The target is a bacteriophage protein from Burkholderia: MSKFRLPNEVTMIAMCAADQFAQLEALFDAVRSHLPEGSYERSLVDMGQGVASRYSAEMRRTAMPEVRHV

The starting minibinder is: EEEEEEEEEEEEEEEEENPVEKLDDKQERLKKLAAIAIVKILKKLKDGDPDEEELAEIVKKLLRLLRKLAKLYLKMIKKAA

The predicted pose of the binder on its target:
């Protein structure tokens, strides 16, 4: 590539965020696997895992090189 | 648009640091705090200590941290757009 093109700042930031939320999702999953099914604590952790998963997916969508407007 | 900026449009203190780098540092701290909280939960489960109210408090704190991280990243993305 003779003409260097820097990645868009939005893309860089969004990819970083997606990775961090995915790491948190994996940590929630680890905690969840240690909790009995149907317990209150497992439900809270499952909710946290879902929130992290949605944030990760949303950030990954924002990182795509299509239109990324405010 | 404000690439290489030392300070954002908001008048922050003059730390002689890149505002984006400052946000990265804050975001990294929040991620570390969340990881520490999760490790605490795992430790309590391994010790066989059924302290449900403490576990619930830690999980609620993690949810709060997730929200703060999302807000921080959205602000960074908005400034970069």
């Amino acid at each position: 590539m003779s003409k260097f093109r820097l990645p868009n700042e939005v893309t860089m930031i969004a990819m970083c965020a997606a990775d961090q939320f995915a790491q948190l999702e994996a940590l929630f999953d680890a905690v969840r696997s240690h909790l009995p099914e149907g317990s209150y604590e497992r439900s809270l952790v499952d909710m946290g895992q879902g929130v992290a998963s949605r944030y990760s997916a949303e950030m990954r969508r924002t990182a795509m090189p299509e239109v990324r407007h405010v | 648009e404000e690439e290489e900026e030392e300070e954002e449009e908001e008048e922050e203190e003059e730390e002689e640091e890149n505002p984006v780098e400052k946000l990265d540092d804050k975001q990294e701290r929040l991620k570390k705090l969340a990881a520490i909280a999760i490790v605490k939960i795992l430790k309590k489960l391994k010790d066989g200590d059924p302290d449900e109210e403490e576990l619930a408090e830690i999980v609620k704190k993690l949810l709060r941290l997730l929200r703060k991280l999302a807000k921080l990243y959205l602000k960074m993305i908005k400034k970069a757009a």

Every structure and change in binding described here comes from computation, not measurement.

The first mutant, L45E+L69F, alters a leucine in each binder helix. Their original contacts are unknown, since the starting design cannot be placed reliably on the target. The ranking hardly moves, and the start is kept. Glu45 finds no lasting partner, while Phe69 lies against target Gln20 and Leu24 without evident benefit.

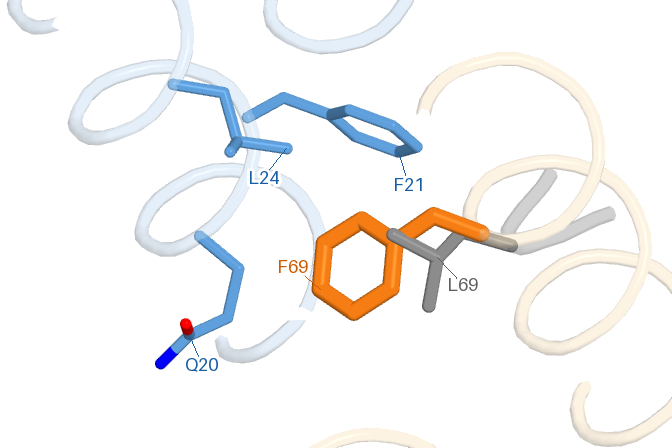
L69F is shown with the old side chain in gray, the new one in orange, and target Gln20, Phe21 and Leu24 in blue. Only one of the repeated predictions is pictured each time, with dashes for its possible hydrogen bonds; some don't hold up in repeat predictions, and the text doesn't count them.

I41M+L55K changes binder Ile41 in the first helix and Leu55 in the second, neither with known contacts. The calculation disfavors it. Its placement remains uncertain, so no contact explains the loss.

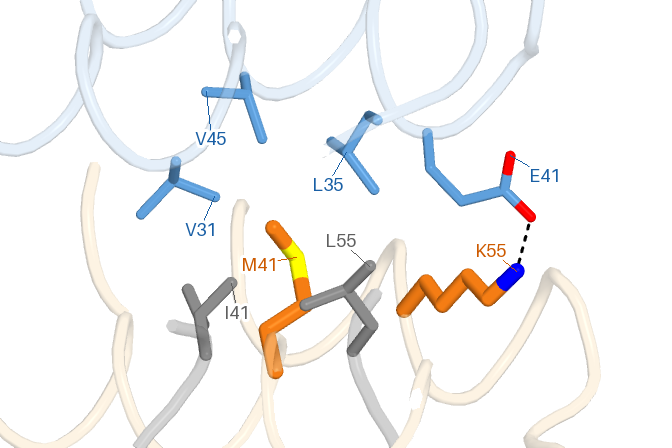
L55K and I41M appear with target Val31, Leu35, Glu41 and Val45.

I38M+M76V exchanges a hydrophobic residue in each helix of the unplaced starting design. Predicted affinity is about level. These conservative swaps yield no dependable binding mode and are set aside.

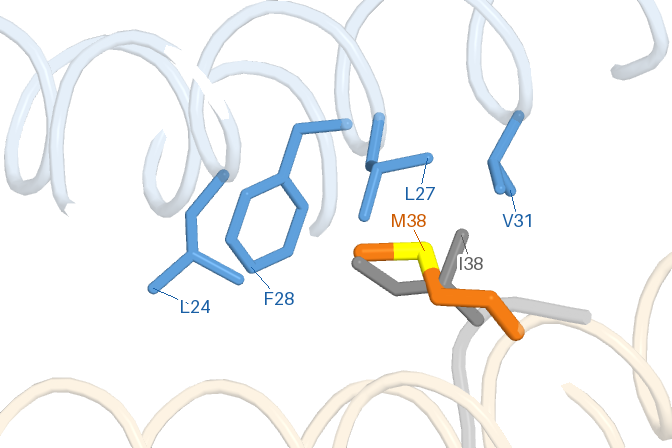
I38M is drawn with target Leu24, Leu27, Phe28 and Val31.

E3K+L63I reverses a charge in the binder's N-terminal loop and reshapes a second-helix leucine, both without known partners. It ranks alongside the start, which stays. Lys3 makes no consistent contact, and Ile63 rests on target Gly48, apparently adding little.

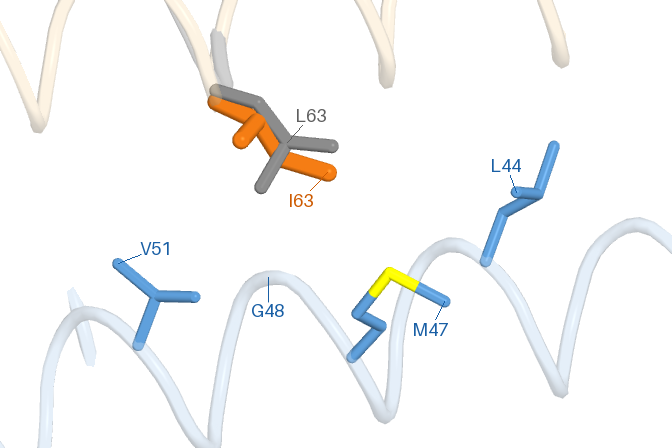
L63I is shown with target Leu44, Met47, Gly48 and Val51.

K78R+A80T alters the end of the second helix, where contacts are likewise undefined. The result is a predicted loss, with no trustworthy pose to explain it. Threonine suits helices less well than alanine, which may contribute.

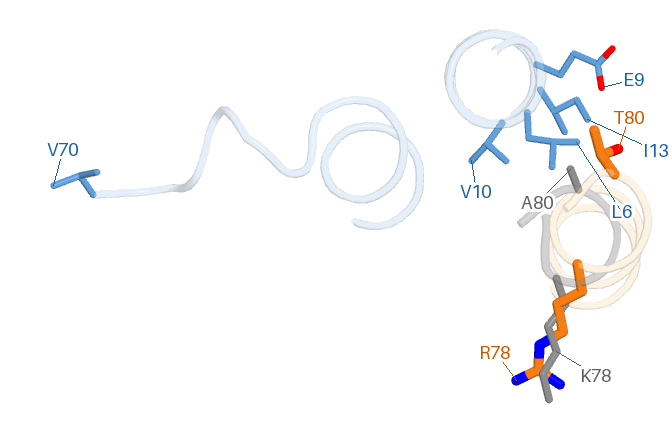
A80T and K78R appear with target Leu6, Glu9, Val10 and Ile13.

A56Y+Y73E adds one aromatic ring to the still unplaced second helix and replaces another with an acid. This mutant ranks lower. Its position is unresolved too, so neither swap can be singled out.

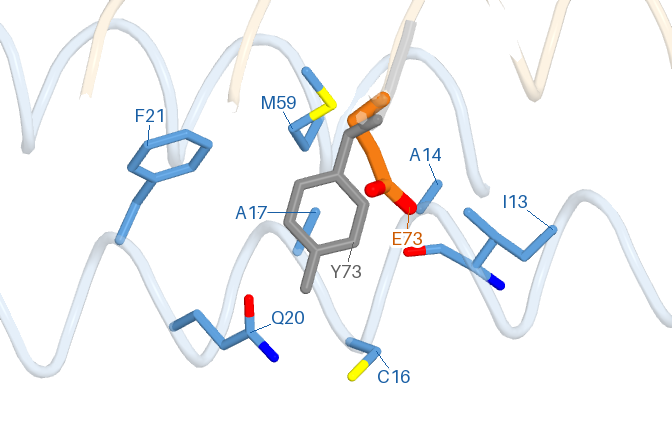
Y73E is drawn with target Ile13, Cys16, Ala17 and Gln20.

A34K+K79I lengthens Ala34 in the first helix and removes the charge of Lys79 in the second, neither having defined contacts. The predicted gain is large, and this becomes the best design so far. The binder now has a credible pose, in which Lys34 hydrogen-bonds to target Gln20 and Gln23 and leans on Gln20 and Leu24. Ile79 has no stable partner. Lysine plausibly suits this spot, offering carbon to the leucine and an amine to the glutamines, though neither swap is tested alone.

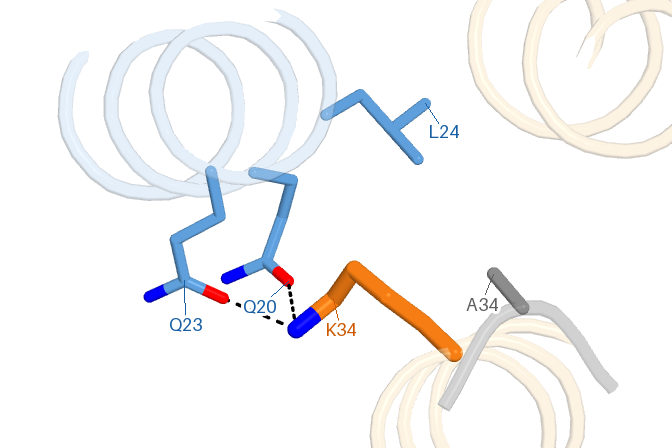
A34K is shown with target Gln20, Gln23 and Leu24, the old binder overlaid on the new pose.

E52R+V59M changes binder Glu52, which grazes target Glu41, and Val59, which sits on target Leu44 and Val45. Predicted affinity falls. Arg52 meets Glu41 without a salt bridge, and Met59 trades Leu44 for target Phe28. Binder Leu66 loses Phe28 and gains target Tyr55, while binder Ile58 and Leu65 also lose contacts, suggesting that the longer methionine crowds its neighbors.

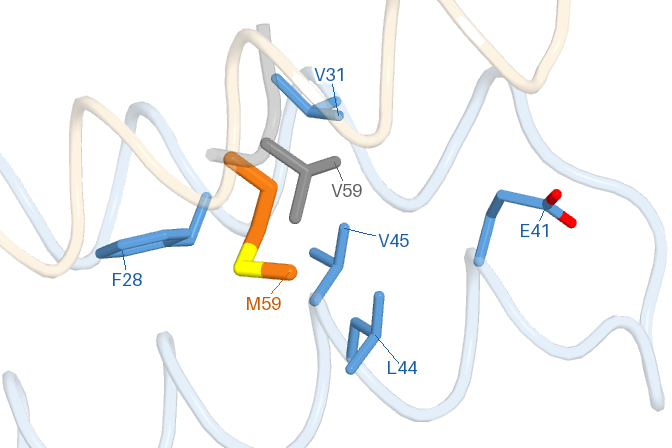
V59M appears with target Phe28, Leu44 and Val45.

L65E+Y73D puts acids at binder Leu65, which touches target Leu24, and Tyr73, which covers target Ile13, Cys16, Ala17 and Gln20. The calculation strongly disfavors it, and the pose is no longer reliable. Burying charges against this mostly nonpolar surface is the likely cost.

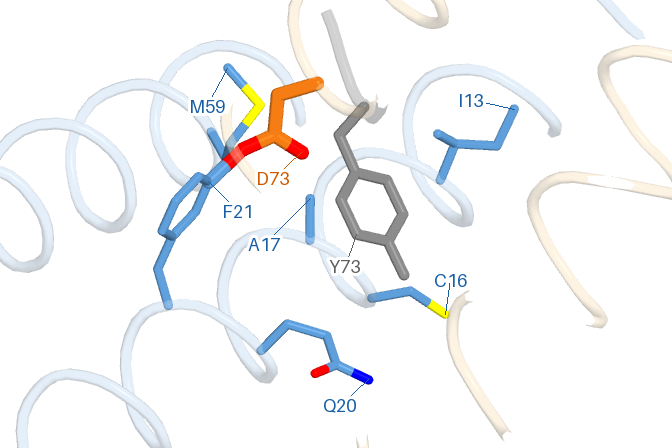
Y73D is drawn with target Ile13, Cys16, Ala17 and Gln20.

K34R+I38G changes binder Lys34, hydrogen-bonded to target Gln20 and Gln23, and Ile38, which rests on target Leu27. The pair is expected to help and becomes the best design so far. Arg34 keeps the Gln20 bond and lies along target Gln23 and Leu24, while Gly38 only brushes Leu27. Binder Ile41 and Leu65 ease away from Leu27 and Leu24, respectively. Reduced contact does not readily explain a gain; arginine may fit better, or glycine may relieve crowding.

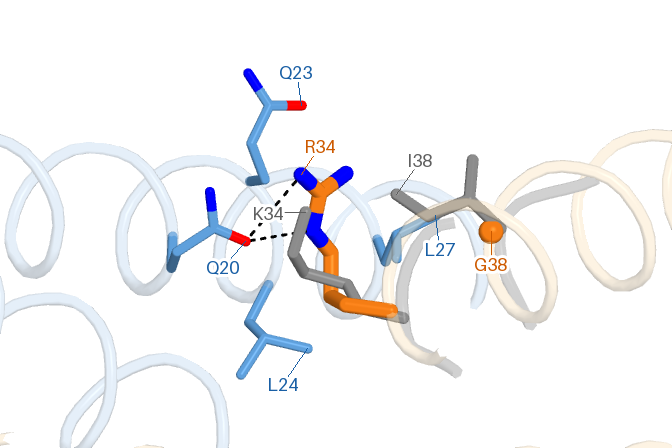
K34R and I38G are shown with target Gln20, Gln23, Leu24 and Leu27.

E11P+A80V alters binder Glu11, a loop residue with no regular partner, and Ala80, which touches target Glu9. It ranks lower. Pro11 stays unengaged, Val80 meets target Val10 instead, and binder Leu69 picks up target Gln20 and Phe21. A branched side chain may sit poorly at this helix end.

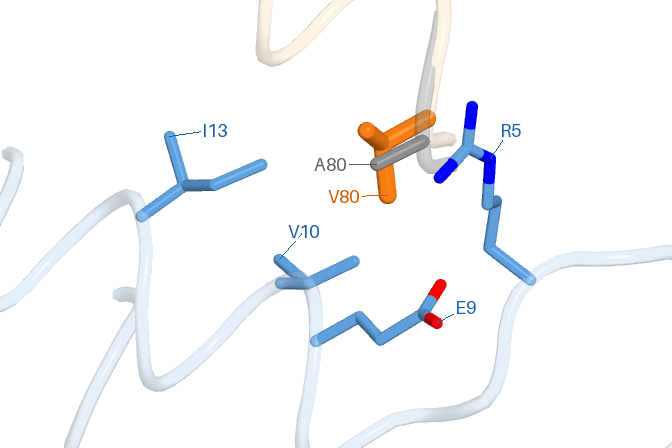
A80V appears with target Arg5, Glu9, Val10 and Ile13.

L45Y+L65Y enlarges binder Leu45, nestled against target Ala30, Val31 and His34, and Leu65, which now skims target Leu24. Predicted affinity falls sharply. Tyr45 retains only His34, and Tyr65 remains marginal. Despite some new contacts elsewhere, binder Leu42, Ala56 and Leu69 lose target Leu27, Glu41 and Leu24, respectively. One or both rings may be too bulky for the helices to seat closely.

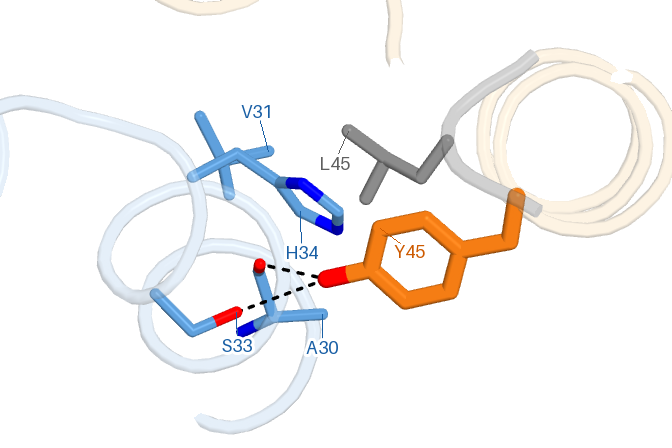
L45Y is drawn with target Ala30, Val31, Ser33 and His34.

L65I+A70Y changes binder Leu65, at the fringe of target Leu24, and Ala70, which sits against target Phe21 and Tyr55. A large predicted loss follows. Ile65 engages Leu24, but Tyr70 keeps only Tyr55. Binder Val20, Asp24 and Gln27 gain contacts around target Glu9 and Ile13, while binder Tyr73 loses target Ala17 and Gln20, and binder Ile77 loses Ile13. Loosening this end of the second helix probably outweighs the additions.

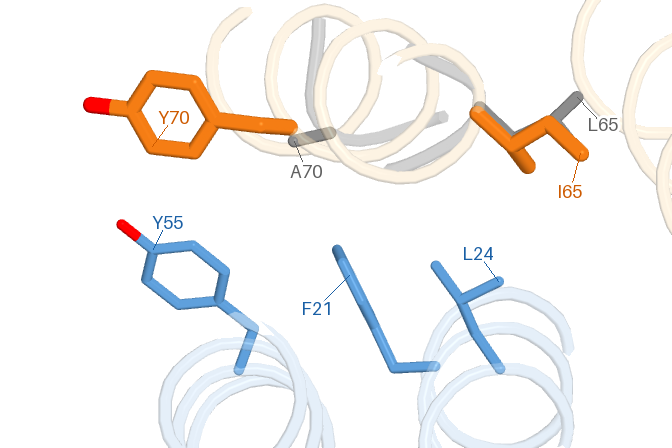
A70Y and L65I are shown with target Phe21, Leu24 and Tyr55.

Q27E+A70Y pairs the same Ala70 swap with an acid at binder Gln27, which lightly touches target Cys16. The calculation shows no clear preference, so neither is kept. Glu27 stays peripheral. Tyr70 now spreads over target Phe21, Tyr55, Glu58 and Met59 and hydrogen-bonds to Glu58, while binder Leu66 and Leu69 shift partners. Tyrosine can evidently fit here, so the previous loss may stem from L65I or that particular pairing.

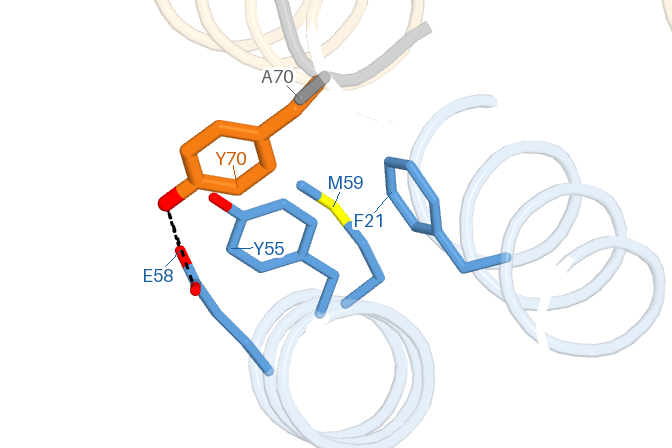
A70Y appears with target Phe21, Tyr55, Glu58 and Met59.

L65M+L74E replaces two lightly engaged binder leucines, Leu65 near target Leu24 and Leu74 near target Tyr55 and Met59. It is expected to hurt. Met65 settles on Leu24 and Glu74 hydrogen-bonds to Tyr55, so the contacts alone do not explain the decline. Stripping water from the glutamate may cost more than its bond returns.

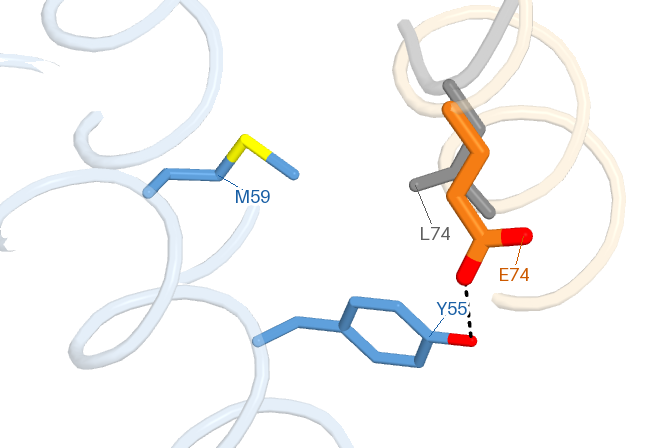
L74E is drawn with target Tyr55 and Met59.

L45G+A81P removes the binder side chain resting on target Ala30, Val31 and His34, and changes terminal Ala81, which grazes target Val10. It ranks far lower. Gly45 holds no contact, Pro81 just reaches target Arg5, and the binder shifts. Its Arg34 moves its hydrogen bond from target Gln20 to Gln23, and its Lys31 leaves Gln20. Losing the leucine as an anchor is a likely cause, though proline may contribute.

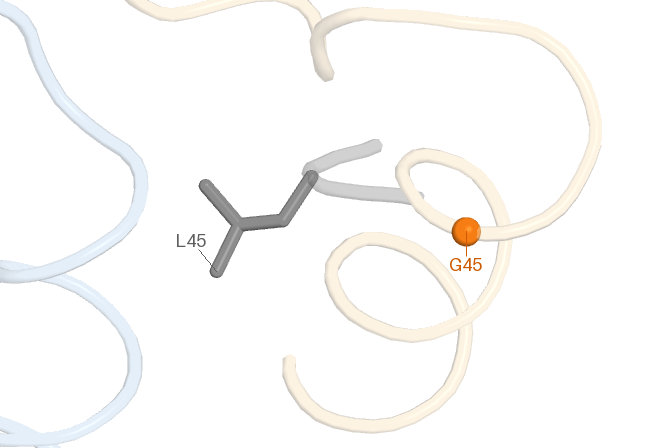
L45G is shown with the old binder overlaid on the new pose and no target residue near enough to draw.

G38Y+A81Q enlarges binder Gly38 and Ala81, which scarcely reach target Leu27 and Val10, respectively. The mutant is disfavored. Tyr38 and binder Ile41 both engage Leu27, binder Leu65 regains target Leu24, and Gln81 stays marginal. Fuller packing here again accompanies the lower rank, hinting that bulk at position 38 is unhelpful.

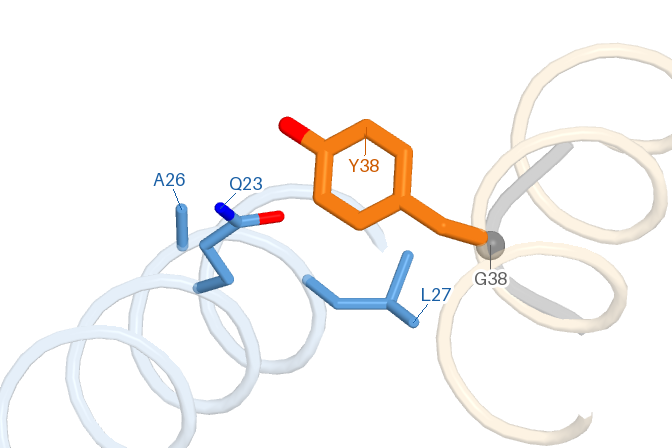
G38Y appears with target Gln23, Ala26 and Leu27.

L55F+A80R changes binder Leu55, which lies on target His34 and Leu35, and Ala80, against target Glu9. Predicted affinity drops. Phe55 adds target Val31, and Arg80 forms a salt bridge with Glu9 and reaches target Ile13, while binder Ala56 loses target Glu41. The added contacts leave the decline unexplained, although larger side chains may disturb how the helix sits.

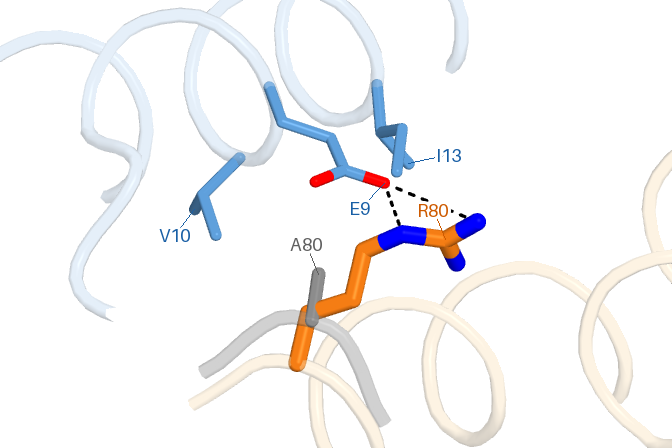
A80R is drawn with target Glu9, Val10 and Ile13.

The best design overall carries A34R+I38G+K79I and ranks far above the start, with a confidently predicted interface: EEEEEEEEEEEEEEEEENPVEKLDDKQERLKKLRAIAGVKILKKLKDGDPDEEELAEIVKKLLRLLRKLAKLYLKMIKIAA

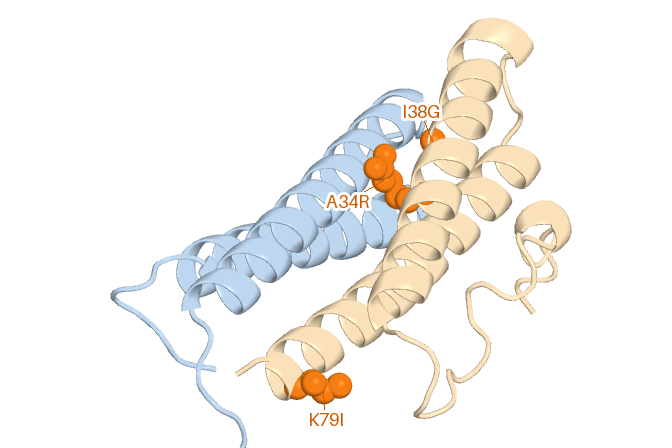
The final complex has the target in pale blue and the binder in pale orange, with side chains that differ from the start as orange spheres.

The predictions favor a binder that lays a hydrophobic helical face along this target. On the second helix, Leu55, Val59, Leu62, Leu63, Leu66 and Leu69 cover a surface that includes target Phe21, Leu24, Leu27, Phe28, Leu35 and Val45. Binder Tyr73 and Ile77 extend that face around target Ile13. On the first helix, the preferred arrangement is a medium aliphatic residue at 45, against target Ala30, Val31 and His34, and a long hydrogen-bond donor at 34, reaching target Gln20, paired with a small residue at 38.

The calculations argue against acids at binder positions 65, 73 and 74, glycine or tyrosine at 45, and larger side chains at 55, 59 and 80. Leu65 is worth keeping despite its light contact, since every mutant that replaces it ranks lower. All these preferences are inferred from paired swaps. An extra hydrogen bond or salt bridge does not by itself raise predicted affinity, and preserving the existing hydrophobic fit appears to matter more.